# Tuning a minibinder against holo-[acyl-carrier-protein] synthase

The target is bacterial holo-[acyl-carrier-protein] synthase, the enzyme that attaches the phosphopantetheine arm to acyl carrier protein. The site is a mostly helical surface that mixes hydrophobic and basic side chains.

Target sequence: MRVGCDIIAISRIEKIHSRHGKNFLDKFLNPKEQILIKNPATLAGLWAAKEAASKALGVGICELCSFFDIEISKDEKNAPKLKYSQKITKDFNITQTSLSISHDNGFAIAIVAVV

Starting 64-residue binder: VNYFNAGRKFLISFELDNEHGEEDAMEAFPDREELKELLREMLEETRSPKRRRQIRSLLRRASQ

Predicted starting complex, target first:
Amino acid sequence: MRVGCDIIAISRIEKIHSRHGKNFLDKFLNPKEQILIKNPATLAGLWAAKEAASKALGVGICELCSFFDIEISKDEKNAPKLKYSQKITKDFNITQTSLSISHDNGFAIAIVAVV
Amino acid sequence: VNYFNAGRKFLISFELDNEHGEEDAMEAFPDREELKELLREMLEETRSPKRRRQIRSLLRRASQ
């Protein structure tokens, strides 16, 4: 089992987004993921989720694992879900993923488990 | 465990283009040694003279 975790100040992400707009979003989120953004907290959560997912593989964001090798979505119960690209899934022998996102007191935290 | 700092450097790169970006980056890193290490890595990866000046300016400020 592999685990990754990330925590980020919501205000830090909000300030960058306020200044750079869609140019910032387009660097790490596909259009379907951008629809998930409801407020600065959800945006910070998406960032934390992608960082946590890359750390769970032991590599971080790099040439082997880009932001776009990681896709965040919602299931039928509106719970966040994480999927790696087929390349990553095959290369790391991934059979199962779990994602949890929480927000409190101006921070977003994400935890990813991979089997 | 190997740490890859690409995400944190990515956020700093956007902050360097902000009007108050130096203050924002420093606020994100209460431990100034962590910020300084990231900035040294960014200097190794950066060729643009303008970007290098921005990074050096923040590195000097973080070292005070």
């Amino acid at each position: 089992m592999r685990v990754g975790c990330d925590i980020i100040a919501i205000s830090r992400i909000e300030k960058i987004h306020s200044r750079h707009g869609k140019n910032f979003l387009d660097k790490f989120l596909n259009p379907k993921e951008q629809i998930l953004i409801k407020n600065p907290a959800t945006l910070a959560g998406l960032w934390a989720a992608k960082e946590a997912a890359s750390k769970a593989l032991g590599v971080g964001i790099c040439e082997l694992c880009s932001f776009f090798d990681i896709e965040i979505s919602k299931d039928e119960k509106n719970a966040p879900k994480l999927k790696y690209s087929q390349k990553i899934t095959k290369d790391f022998n991934i059979t199962q993923t779990s994602l949890s996102i929480s927000h409190d007191n101006g921070f977003a935290i994400a935890i990813v488990a991979v089997v | 465990v190997n740490y890859f700092n690409a995400g944190r450097k990515f956020l700093i790169s956007f902050e360097l283009d902000n009007e108050h970006g130096e203050e924002d980056a420093m606020e994100a890193f209460p431990d100034r040694e962590e910020l300084k290490e990231l900035l040294r890595e960014m200097l190794e990866e950066t060729r643009s003279p303008k970007r290098r000046r921005q990074i050096r300016s923040l590195l000097r400020r973080a070292s005070q």

The target's I16, F24 and W47 form a hydrophobic patch, with R12, K15, R19, H20 and K27 nearby. All structures and outcomes here are model predictions, so experiments might show something different.

## 1. N2M

The first mutant changes N to M at position 2, a binder loop residue with no lasting target contact. Predicted affinity rises, and the substitution is kept. M2 makes no lasting contact either, so its contacts don't explain the gain. Elsewhere, binder R8 picks up a salt bridge to target D6, while binder A6 leaves target I61.

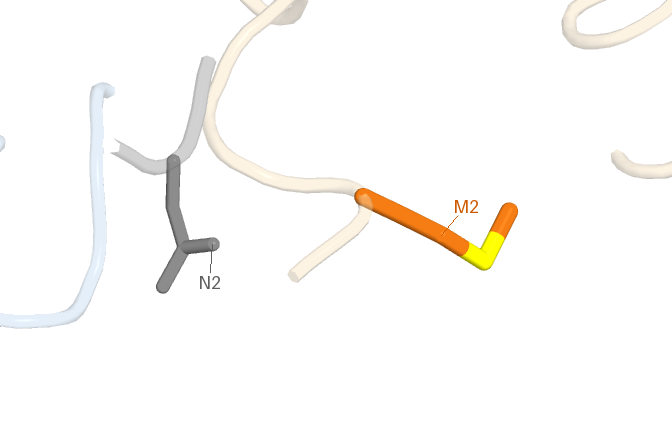
N2M, with the old binder laid onto the new pose and no target residue near enough to draw (old side chains are gray, new ones orange and target residues blue in the close-ups). These views use one predicted model apiece and draw its polar contacts as dashes; the discussion ignores those that don't recur across predictions.

## 2. E15Q and E27K

E goes to Q at position 15 and E to K at position 27. E15 touches target I16 and hydrogen-bonds to target H20; E27 forms a salt bridge with target R19. Predicted affinity is about level with the best design so far, which stays. The hydrogen bond to H20 and the bridge both disappear, suggesting that neither is essential.

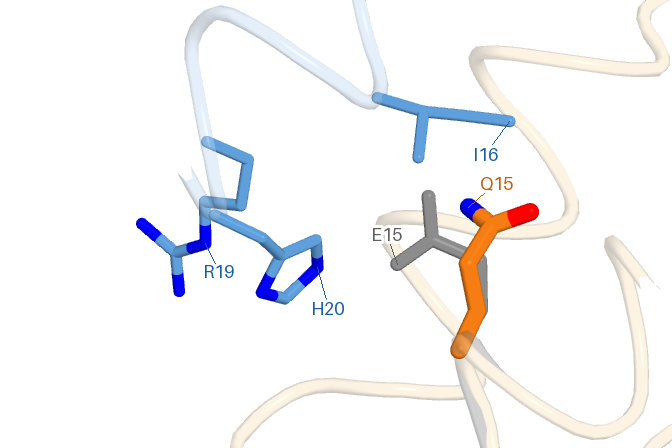
E15Q near target I16, R19 and H20.

## 3. L11I and N18H

Here L becomes I at position 11 and N becomes H at position 18. L11 rests against target I16, F24 and W47, and N18 against target H20. The mutant ranks lower and is dropped. I11 reaches target R12 but loses F24, while H18 adds a hydrogen bond to target N23. Isoleucine's branched shape may fit the patch less well, though either substitution could be responsible.

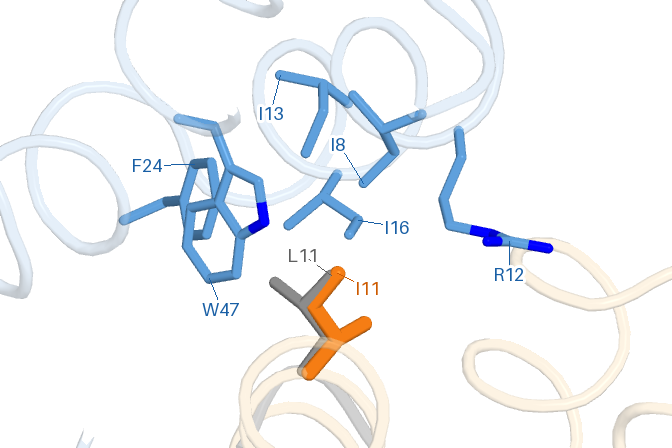
L11I among target I8, R12, I13, I16, F24 and W47.

## 4. H20D and D24S

The substitutions are H to D at position 20 and D to S at position 24. Binder H20 has no persistent contact, and D24 pairs with target R19. This combination is expected to enhance affinity and becomes the best design so far. D20 grazes R19, while S24 trades the salt bridge for a hydrogen bond to target H20. That bond or the relocated negative charge could be helping.

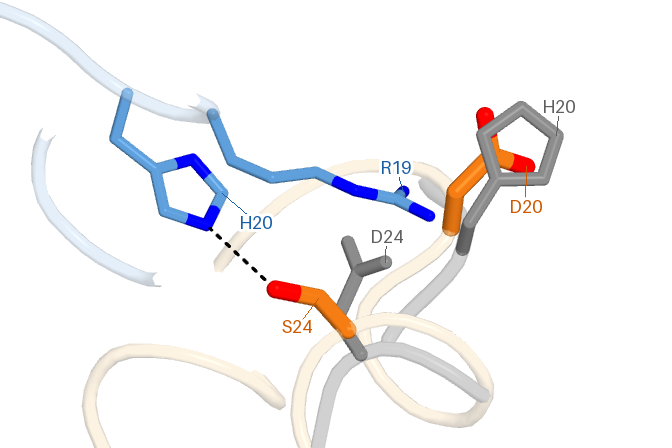
D24S and H20D beside target R19 and H20.

## 5. S24Q and F29E

Next come S to Q at position 24 and F to E at position 29. S24 contacts target R19 and H20, and F29 lies against target R12. The mutant ranks far lower and is discarded. The model cannot place it reliably, leaving no new contacts to read. Glutamine may be too long, or the lost aromatic ring may have supported the interface or the fold.

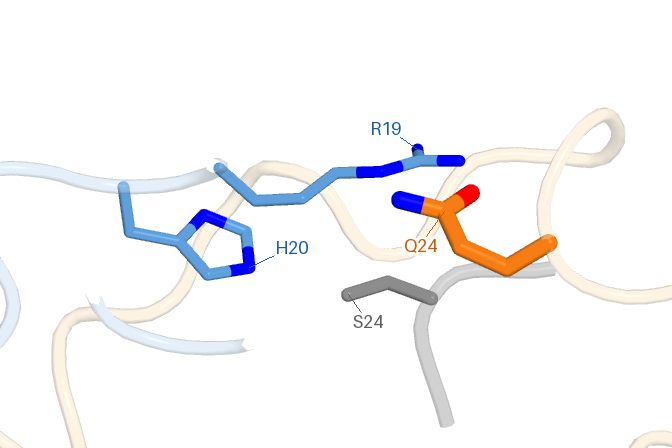
S24Q laid onto the earlier design's pose, near target R19 and H20.

## 6. E15I and N18Q

This mutant has E to I at position 15 and N to Q at position 18. E15 contacts target I16 and H20; N18 touches H20 and hydrogen-bonds to target N23. It is predicted to bind better, so both substitutions carry forward. I15 stays against I16, Q18 keeps asparagine's contacts, and binder L11 gains target I13. A hydrophobic neighbour plausibly suits I16 better than a carboxylate does, but Q18 may contribute too.

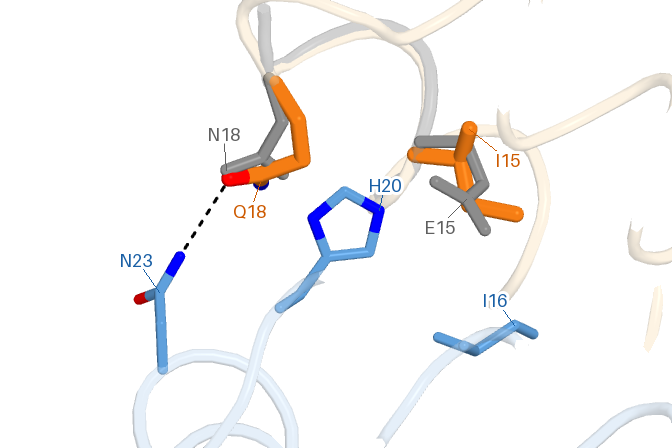
N18Q and E15I with target I16, H20 and N23.

## 7. E23R and E34D

E changes to R at position 23 and E to D at position 34. E23 only brushes target R19, whereas E34 forms a salt bridge with target R12. Predicted affinity falls, and neither is kept. R23 puts positive charge near R19, and the shorter D34 no longer holds R12. Both are plausible costs against a basic surface.

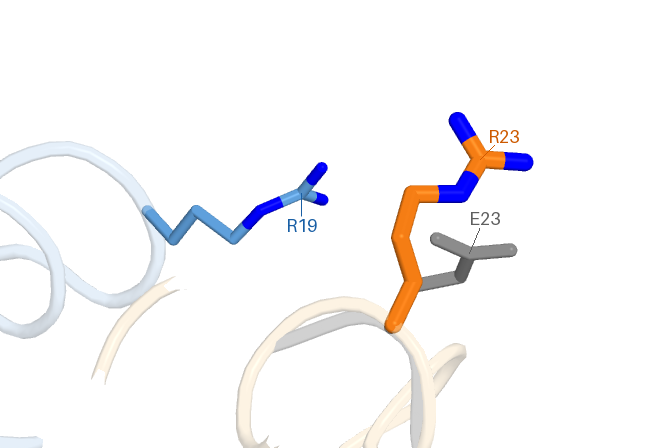
E23R next to target R19.

## 8. V1F and F14Q

V becomes F at position 1, which has no stable target contact, and F becomes Q at position 14, which nestles among target I16, H20, N23, F24 and K27. Predicted affinity is far lower, and the mutant is set aside. F1 remains off the interface, and Q14 retains only K27. Losing the ring's broad hydrophobic contact is the likelier cause.

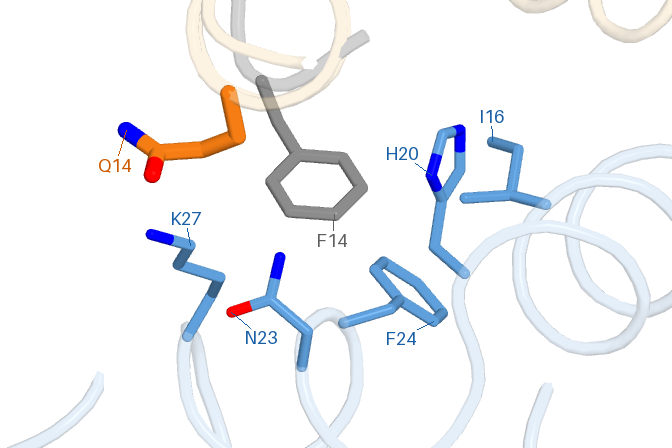
F14Q among target I16, H20, N23, F24 and K27.

## 9. F4D and L11E

This pair is F to D at position 4 and L to E at position 11. F4 skims target K55, while L11 is surrounded by target R12, I13, I16, F24 and W47. The mutant is predicted to bind far worse and is rejected. No trustworthy pose emerges. Burying a carboxylate in the hydrophobic patch would be costly, although D4 may add to the damage.

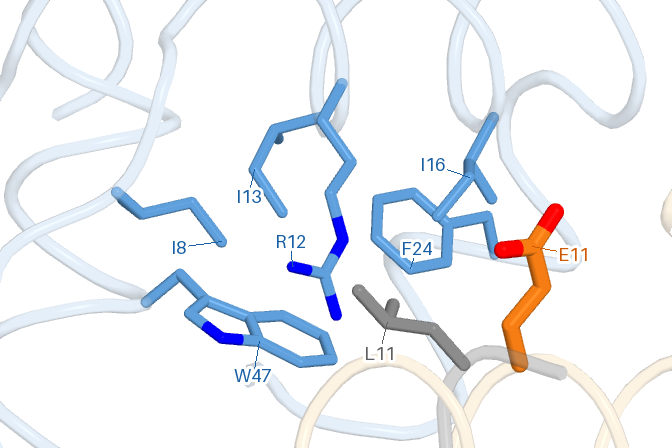
L11E with target I8, R12, I13, I16, F24 and W47.

## 10. Q18L and E27R

Q goes to L at position 18 and E to R at position 27. Q18 contacts target H20 and N23, and E27 contacts target K15 and R19. These substitutions are expected to reduce affinity sharply and are not kept. L18 loses the hydrogen bond to N23, R27 brings like charge near R19, and binder F14 shifts off target I16. Since lysine at 27 was tolerated in mutant 2, suspicion leans toward L18, without proof.

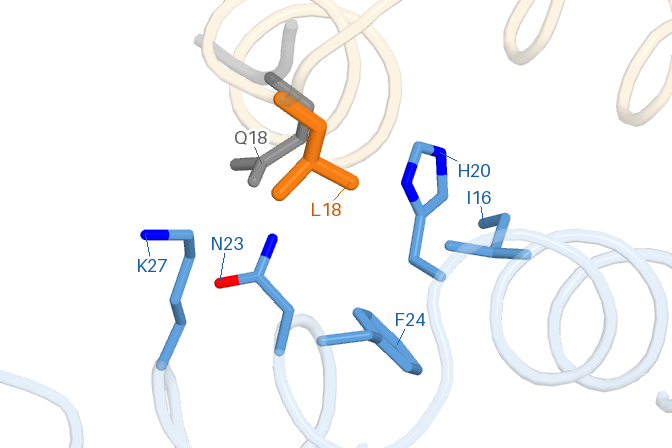
Q18L, with the old binder laid onto the new pose, near target I16, H20, N23, F24 and K27.

## 11. L11E and E27D

L to E at position 11 now comes with E to D at position 27. L11 fills the target's hydrophobic patch, and E27 bridges to target R19. Predicted affinity falls steeply, so the best design so far stands. Again the model finds no dependable pose. E27D preserves the charge and mutant 9 shares E11, which points to position 11.

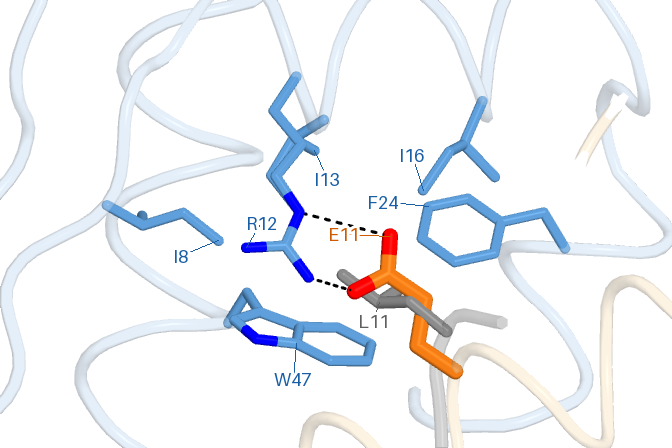
L11E amid target I8, R12, I13, I16, F24 and W47.

## 12. G7K

The only substitution is G to K at position 7, where glycine lightly touches target W47 and E51. It ranks far lower and is dropped. K7 contacts both, forms a salt bridge with target D6 and hydrogen-bonds to the target's I7 backbone, while binder F10 loses target K27. The new bonds probably cannot repay the cost of fitting a side chain where the helix runs so close.

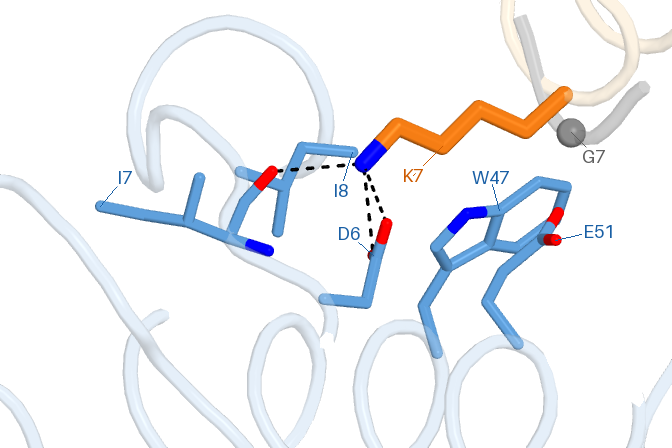
G7K with target D6, I7, I8, W47 and E51.

## 13. A6I and S24N

A changes to I at position 6 and S to N at position 24. A6 grazes target I61, and S24 hydrogen-bonds to target H20. Predicted affinity is lower, and neither carries forward. I6 settles against I61, but N24 contacts target R19 instead of H20, and binder D20 loses its salt bridge to R19. As in mutant 5, a larger residue at 24 may fit poorly, though neither mutant isolates it.

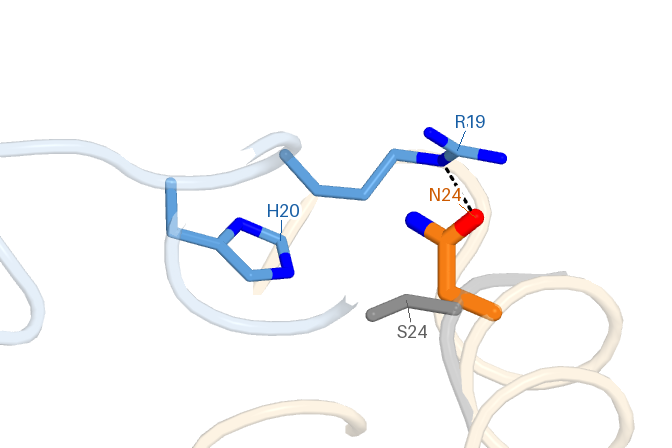
S24N beside target R19 and H20.

## 14. Y3M and D20K

Here Y becomes M at position 3 and D becomes K at position 20. Y3 leans on target V59, and D20 pairs with target R19. The ranking hardly moves, so the best design so far is retained. M3 keeps V59 and adds target G58, while K20 only brushes R19. This salt bridge appears dispensable, unless M3 offsets its loss.

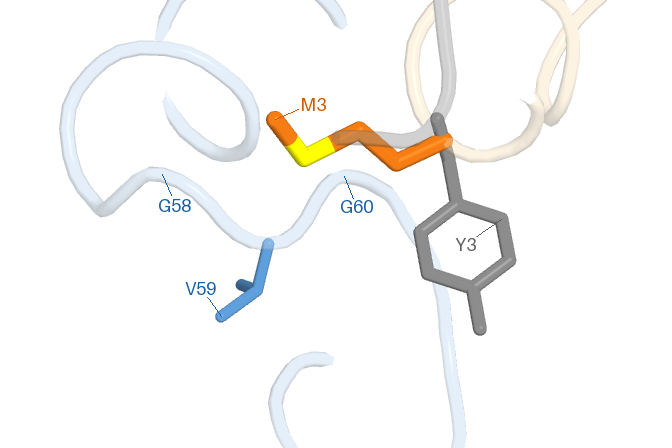
Y3M near target G58, V59 and G60.

## 15. Y3M and E27Q

Y to M at position 3 is combined with E to Q at position 27. Y3 touches target V59, and E27 contacts target K15 and R19. Predicted affinity is essentially unchanged, and the mutant is not adopted. M3 touches target V59 and G60. Q27 keeps a backbone hydrogen bond with K15 and hydrogen-bonds to R19, so charge at 27 seems optional.

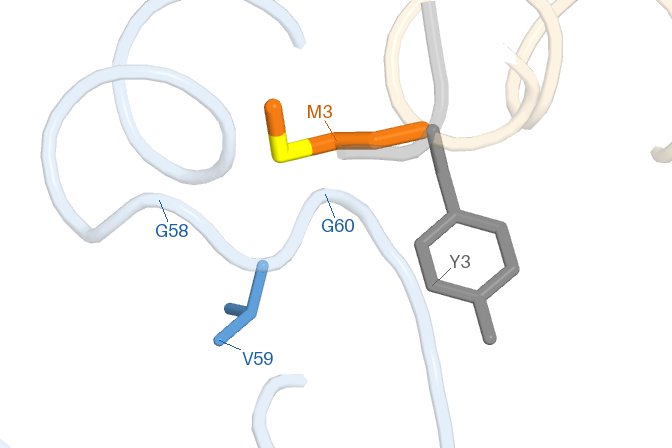
Y3M against target G58, V59 and G60.

## 16. G7A and Q18S

G goes to A at position 7 and Q to S at position 18. G7 skims target W47 and E51, while Q18 contacts target H20 and N23. The mutant is predicted to bind much worse and is discarded. A7 presses against W47 and E51, S18 loses the hydrogen bond to N23, and binder L11 loses target R12 and I13. Even a methyl group may crowd position 7, but the shortened residue 18 could also be responsible.

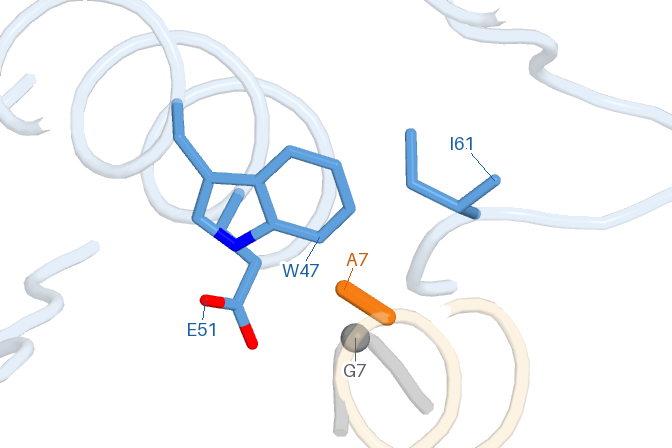
G7A with target W47, E51 and I61.

## What this target wants

The best design overall is mutant 6, which carries N2M, E15I, N18Q, H20D and D24S. It ranks far higher than the start, and its predicted interface is confident.

Final sequence: VMYFNAGRKFLISFILDQEDGEESAMEAFPDREELKELLREMLEETRSPKRRRQIRSLLRRASQ

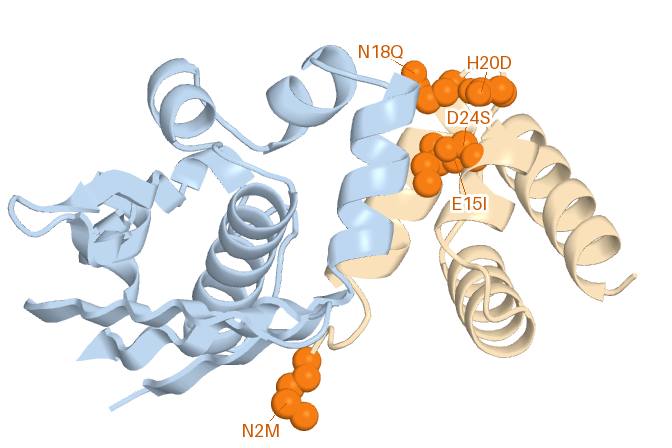
The final complex, with the target pale blue, the binder pale orange and side chains that differ from the start as orange spheres.

The predictions favor a hydrophobic face on the binder's first helix: leucine at 11 and phenylalanine at 14 against the target's I16/F24 patch, with isoleucine at 15 alongside. F10 also contacts target W47 but was never varied. Glycine at 7 appears to leave room for a close approach.

Around that core, they favor glutamine at 18 reaching target N23, a small serine at 24 reaching target H20, and F29 and E34 beside target R12, though these preferences come from paired substitutions. The salt bridges from binder positions 20 and 27 to target R19 look negotiable.

The changes to avoid, according to the predictions, are charged or polar replacements at 11 and 14, added bulk at 7, and probably larger residues at 24. Extra contacts alone, as G7K shows, do not guarantee higher predicted affinity.